A binder to this site on bacterial ribosomal protein uL22 faces a mixed chemical problem. The surface is made of helices and loops in which small hydrophobic side chains lie beside acidic and basic ones, so covering the greasy parts risks burying a charge without a partner.

Target: MQVRALARGVRMSPQKARLVVDAIRGRAAVEALAFLDTSPKAASEVVAKILRSALANAANNFSLNTDGMVVVTATADKGPTLPRRFRPRARGQAGVIEKKTTHITVVVSNDIEPTRRGYKRKPA

Starting nanobody: EVQLVESGGGLVQAGGSLRLSCAASGRTSGTLKMGWFRQAPGKERTFVARIFSGVDITYYADSVKGRFTISRDNAKNTVYLQMNSLKPEDTAIYYCAAWVLTATGGEELYWGQGTQVTVSS

A model of the two together, with the target as the first chain:
Amino acid sequence: MQVRALARGVRMSPQKARLVVDAIRGRAAVEALAFLDTSPKAASEVVAKILRSALANAANNFSLNTDGMVVVTATADKGPTLPRRFRPRARGQAGVIEKKTTHITVVVSNDIEPTRRGYKRKPA
Amino acid sequence: EVQLVESGGGLVQAGGSLRLSCAASGRTSGTLKMGWFRQAPGKERTFVARIFSGVDITYYADSVKGRFTISRDNAKNTVYLQMNSLKPEDTAIYYCAAWVLTATGGEELYWGQGTQVTVSS
Repeated sequence: MQVRALARGVRMSPQKARLVVDAIRGRAAVEALAFLDTSPKAASEVVAKILRSALANAANNFSLNTDGMVVVTATADKGPTLPRRFRPRARGQAGVIEKKTTHITVVVSNDIEPTRRGYKRKPA
Repeated sequence: EVQLVESGGGLVQAGGSLRLSCAASGRTSGTLKMGWFRQAPGKERTFVARIFSGVDITYYADSVKGRFTISRDNAKNTVYLQMNSLKPEDTAIYYCAAWVLTATGGEELYWGQGTQVTVSS
């Protein structure tokens, strides 16, 4: 059985998010979560929240054991660029700021074995 | 709700061994990790050991490394703490702990009632 969680329009570049989702794809979900919780990256915090949401749905809605779950899908896709902003400030010059967004999807499954194992782990 | 029941505490001489058990029951499907803490008289509860569900990842406090081993029997939802080379300073109430996912994706910490371990010199 597969359980999905996603976040649309996350304010970060798809490139930064991809580094993090690539690190968790194919791993035991609990191992991936332990790794993300020790990572200082802002993208790791967001991805961990999404992974926890998928695991919580699996455990609470379908009574699946989280210790048997594997990350089968982890993607970071380019979202829409947010509207331009002007900063009409004291200097009389407007600045244009474009904000990248990312759609992050995590799917966990209880019917597959991990295809990747092991991170460089840190003490709790 | 998760209920945790410890057993295996007792009185032992320094250098001896004890094995603690913690049986988990109730809504255990969201358990991410389980572990042990201890509280000596008049002191704060301190971390001893932790094991993650479904993977071979363990952590130990420096004071117990090499002497204590945490393990899990997933079929029984039971976590063990093998305590070897016990010292009088290991005397404490030992509490089982479980970190369980909430419906919102947070973690909730559950405690057992505690089991007394006394190490005589």

Every structure and outcome here was computed, and none was measured. Numbering runs sequentially along each chain, without an antibody scheme. Each step mutated the template, meaning the best nanobody so far.

## Step 1: T28R, F52Q, S53L, V55T

In CDR2, F52 packed against target V30 and A34, while S53 and V55 only grazed the target. T28 in CDR1 had no steady contact. Predicted binding was much weaker, with no reliable pose. Putting polar glutamine on a hydrophobic patch may have hurt, but the mutations cannot be separated.

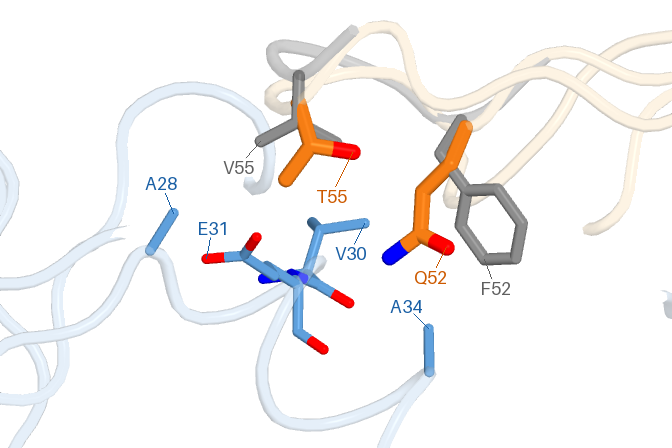
F52Q and V55T laid onto the template's pose near target A28, V30, E31 and A34, with old side chains gray, new ones orange and target residues blue. Throughout, dashed lines are the polar contacts of just the one model drawn; the text goes by what most predictions agree on, which may be fewer bonds.

## Step 2: F52Y

This mutation added a hydroxyl to the ring resting on target V30 and A34. Predicted affinity increased, and the variant became the template. Y52 kept that packing and hydrogen-bonded to target D37, which also gained a salt bridge from binder K33. Although CDR1 lost its hydrogen bonds to target T66, tyrosine probably suited a hydrophobic patch with an acidic edge.

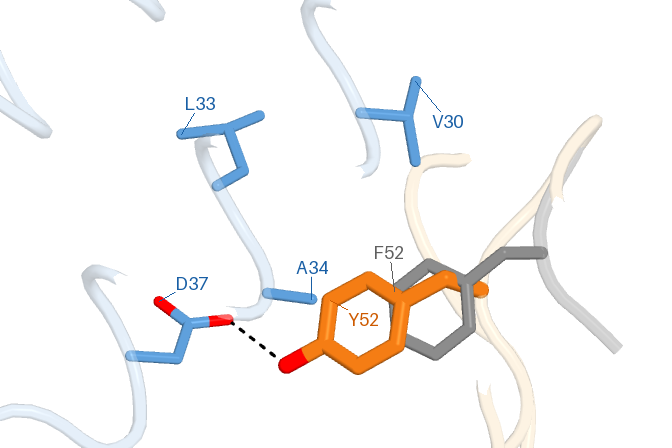
F52Y with target V30, L33, A34 and D37.

## Step 3: K33Y

K33 in CDR1 formed the salt bridge to target D37. Replacing it was predicted to be very damaging. Y33 merely brushed target R52, and binder Y52 stopped packing on D37. Contacts gained elsewhere did not compensate, suggesting that D37 needs a positive partner.

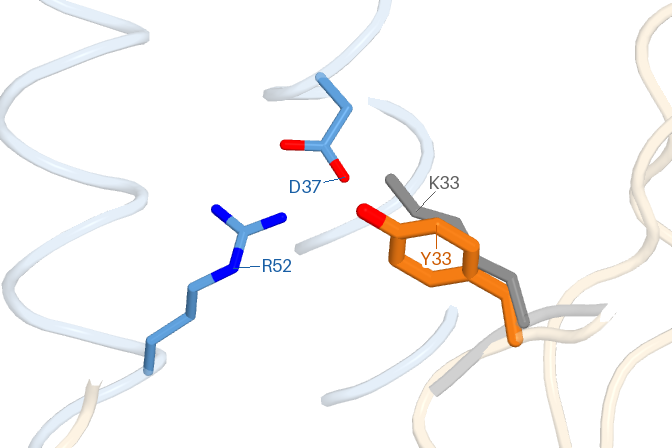
K33Y with target D37 and R52.

## Step 4: K33T, Y52A

Both original residues engaged target D37, and Y52 also covered V30 and A34. Predicted affinity decreased sharply, and the complex could not be modelled with confidence. The short replacements presumably reached neither the acid nor much of the hydrophobic patch.

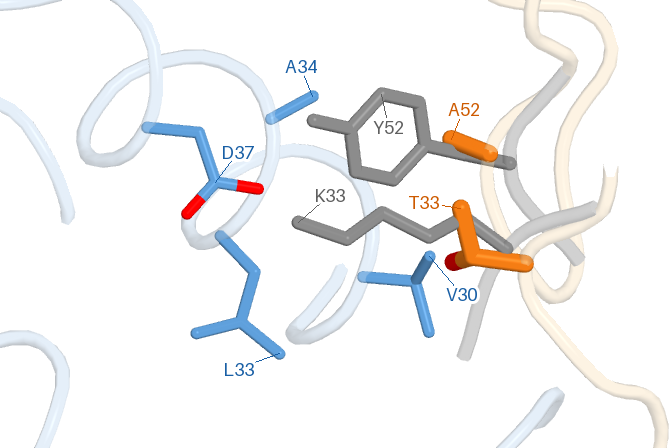
Y52A and K33T laid onto the template's pose near target V30, L33, A34 and D37.

## Step 5: Y59F, T104D

Y59 in CDR2 lay against target T38, and T104 in CDR3 skimmed target S53. The pair was predicted to be tolerated, without benefit, so the template stayed. F59 still packed on T38, while D104 came only lightly against target K49 and S53, apparently too loosely for its charge to help.

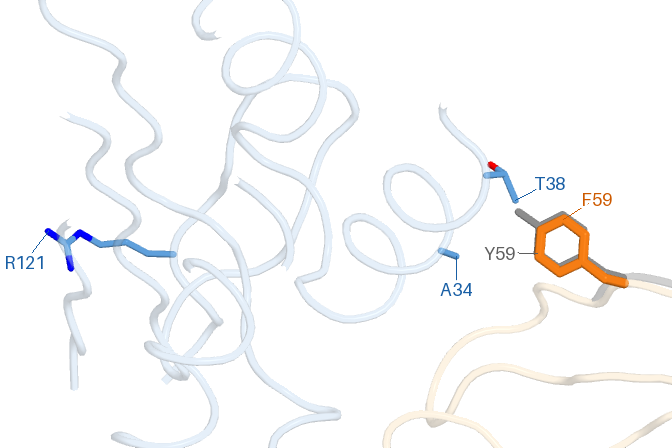
Y59F with target A34, T38 and R121.

## Step 6: V55T, Y59E, G105L, E107N

V55 sat loosely by target A28, V30 and E31, and Y59 packed on T38. In CDR3, the G105 backbone hydrogen-bonded to target R52, and E107 lay against that arginine, though also near the like charge of D37. Predicted binding became far weaker, and no dependable pose emerged. Crowding by leucine, loss of the ring and loss of the acid beside R52 are all possible causes.

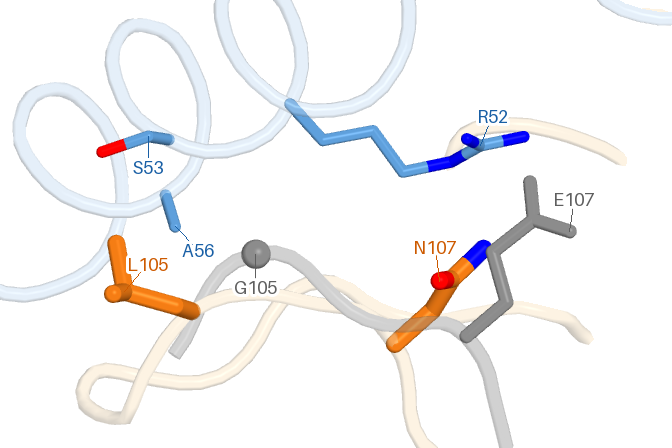
G105L and E107N with target R52, S53 and A56.

## Step 7: V55T, G105A

V55 made only glancing contact, and G105 met target R52 through its backbone. Together these mutations were predicted to be advantageous, and both were carried forward. T55 packed on target V30 and E31, and A105 on R52 and S53. CDR1 regained its hydrogen bonds to target T66, while binder S53 lost its bond to D67. Small side chains seem to have fitted snugly, though neither can take sole credit.

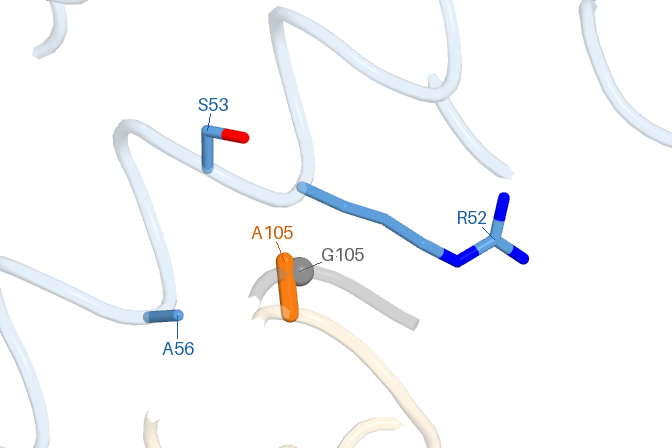
G105A with target R52, S53 and A56.

## Step 8: G30S, T31S

In CDR1, G30 lightly touched target A59 and T66, and the T31 backbone hydrogen-bonded to T66. Predicted binding was weaker, so both mutations were dropped. The serines made only faint contact, the T31 bond disappeared, and binder T102 lost its bond to target N60. Glycine's flexibility or threonine's branching may have helped shape the loop.

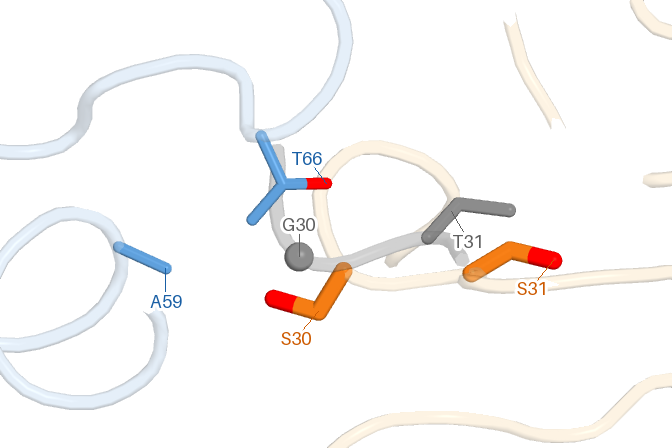
G30S and T31S with target A59 and T66.

## Step 9: S29L

S29 packed on target N65 and used its backbone to hydrogen-bond with T66. Predicted affinity was essentially unchanged, and the template was retained. Leucine kept those contacts and reached target S63 and L64, but binder T31 lost its bond to T66, perhaps offsetting the extra packing.

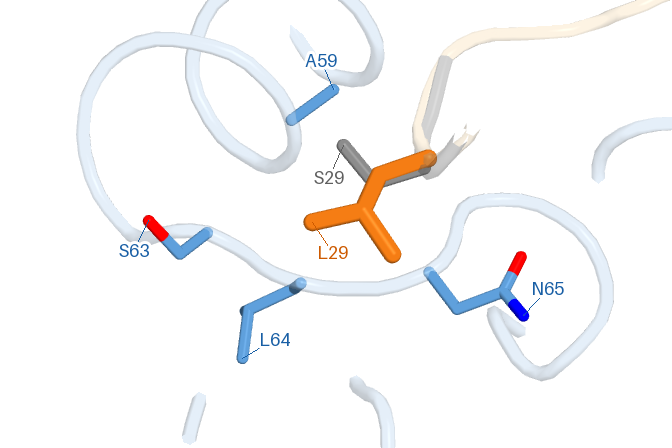
S29L with target A59, S63, L64 and N65.

## Step 10: L32I

L32 in CDR1 rested on target L33. The swap was predicted to be neutral and was not adopted. Isoleucine packed on the same residue, so either isomer appeared to fit.

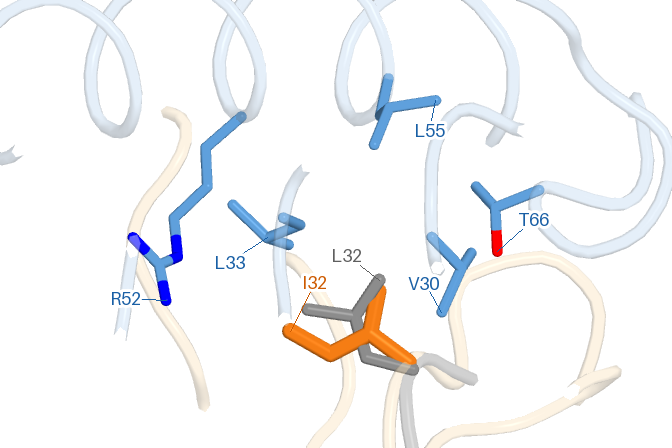
L32I with target V30, L33, R52, L55 and T66.

## Step 11: R27K, S29L, L32I, G106D

R27 hydrogen-bonded to target N60, S29 held N65 and T66, and L32 touched L33. G106 had no steady partner. Predicted binding was stronger, making this the new template. L29 again reached target S63 and L64, this time with the T31 bond intact, and I32 added target V30. Neither K27 nor D106 made steady contact. Since S29L and L32I were each neutral alone, the gain may reflect their combination or indirect effects that the contacts do not show.

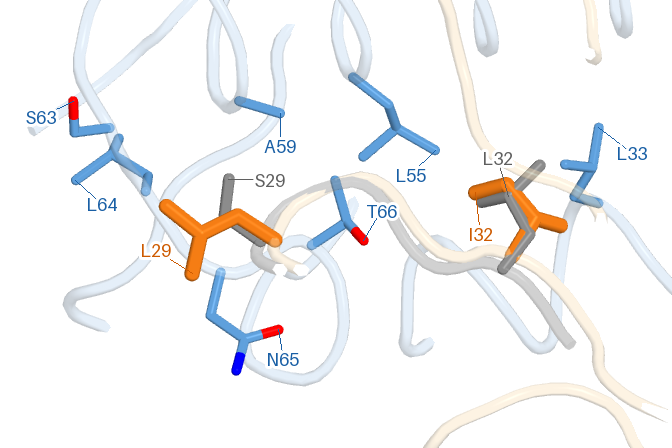
S29L and L32I with target L33, L55, A59, S63, L64, N65 and T66.

## Step 12: I32V, I57W, Y59M, L101I

I32 covered target V30 and L33, I57 touched E31, A34 and R121, and L101 lay on R52, L55 and A56. Y59 now packed on target T38 and P123 and hydrogen-bonded to the K122 backbone. Predicted affinity held level, leaving the template in place. I101 kept leucine's partners, V32 lost V30, and M59 disengaged. W57 spread over target A34, F35, T38 and Y119, possibly balancing those losses.

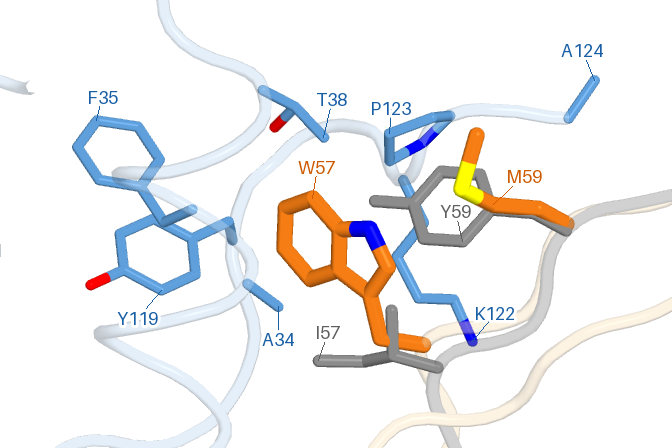
I57W and Y59M with target A34, F35, T38, Y119, K122, P123 and A124.

## Step 13: Y59F

This removed the hydroxyl from the tyrosine contacting target T38, K122 and P123. The mutation was predicted to be tolerated, but Y59 was kept. F59 retained only T38, which suggests that contacts with the target's tail contributed little.

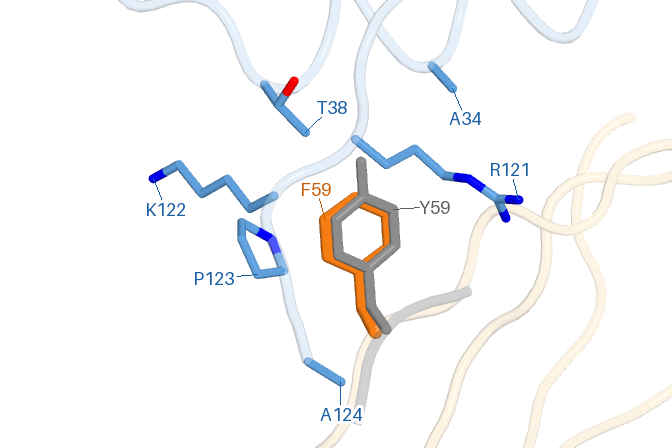
Y59F with target A34, T38, R121, K122, P123 and A124.

## Step 14: A105G

A105 packed against target R52 and S53. Reverting it left predicted binding about the same, and the template stood. Glycine only grazed target R52 and A56, so the methyl group seemed dispensable here. That hints that V55T mattered more in step 7, although the background had since changed.

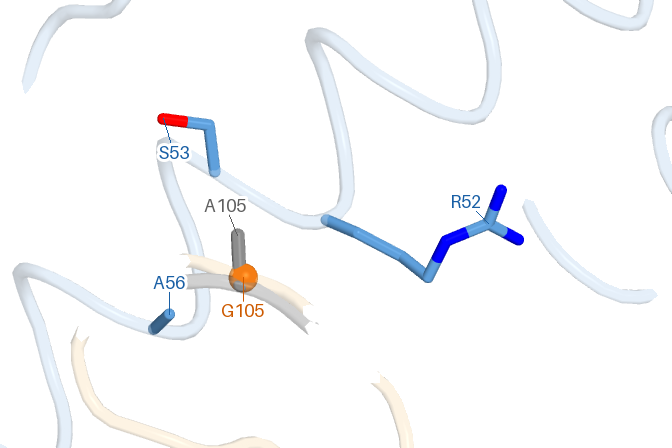
A105G with target R52, S53 and A56.

## Step 15: L29I, T31S, I57L, Y59F

L29 and T31 held the target loop around T66, while I57 and Y59 bridged the helix around A34 and the tail. Predicted affinity decreased greatly, with no trustworthy pose. Y59F had been tolerated alone, and T31S also featured in the setback of step 8. Disturbance of CDR1 is therefore plausible, though I57L could have contributed.

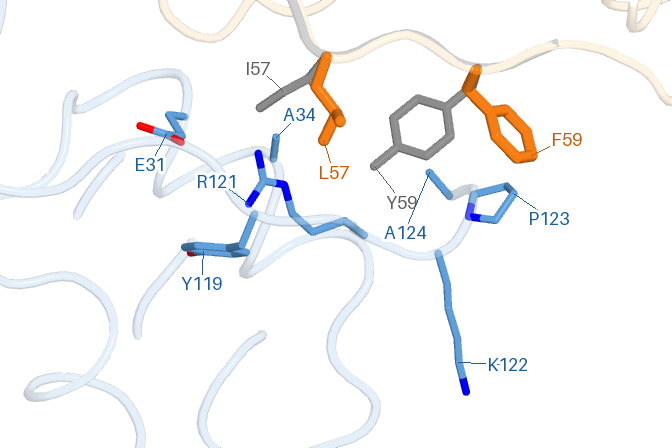
Y59F and I57L laid onto the template's pose near target E31, A34, Y119, R121, K122, P123 and A124.

## What this target wants

The best design came from step 11 and carried R27K, S29L, L32I, F52Y, V55T, G105A and G106D. Its predicted binding was far stronger than that of the starting nanobody, with a confidently modelled interface.

Final nanobody: EVQLVESGGGLVQAGGSLRLSCAASGKTLGTIKMGWFRQAPGKERTFVARIYSGTDITYYADSVKGRFTISRDNAKNTVYLQMNSLKPEDTAIYYCAAWVLTATADEELYWGQGTQVTVSS

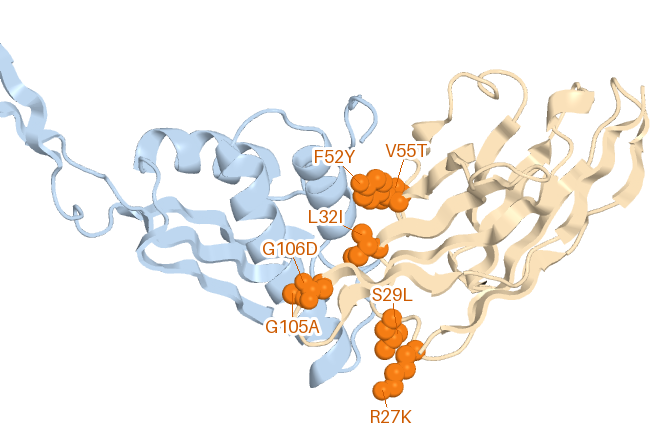
The final complex, with the target pale blue, the binder pale orange and side chains that differ from the start as orange spheres.

The predictions most clearly favor tyrosine at binder position 52, covering target V30 and A34 and hydrogen-bonding to D37, with K33 supplying that acid's countercharge. They also favor a CDR1 whose backbone meets target T66, with G30 and T31 preserved and aliphatic side chains at 29 and 32. T55 fits beside target V30 and E31. In CDR3, the favored arrangement is an aliphatic residue at 101, a small one at 105, and E107 paired with target R52. Position 59 appears more forgiving.

The predictions argue against stripping D37 of its partners. Shrinking position 52, replacing T31 with serine and adding bulk at 105 also deserve caution, although each was tried only alongside other mutations.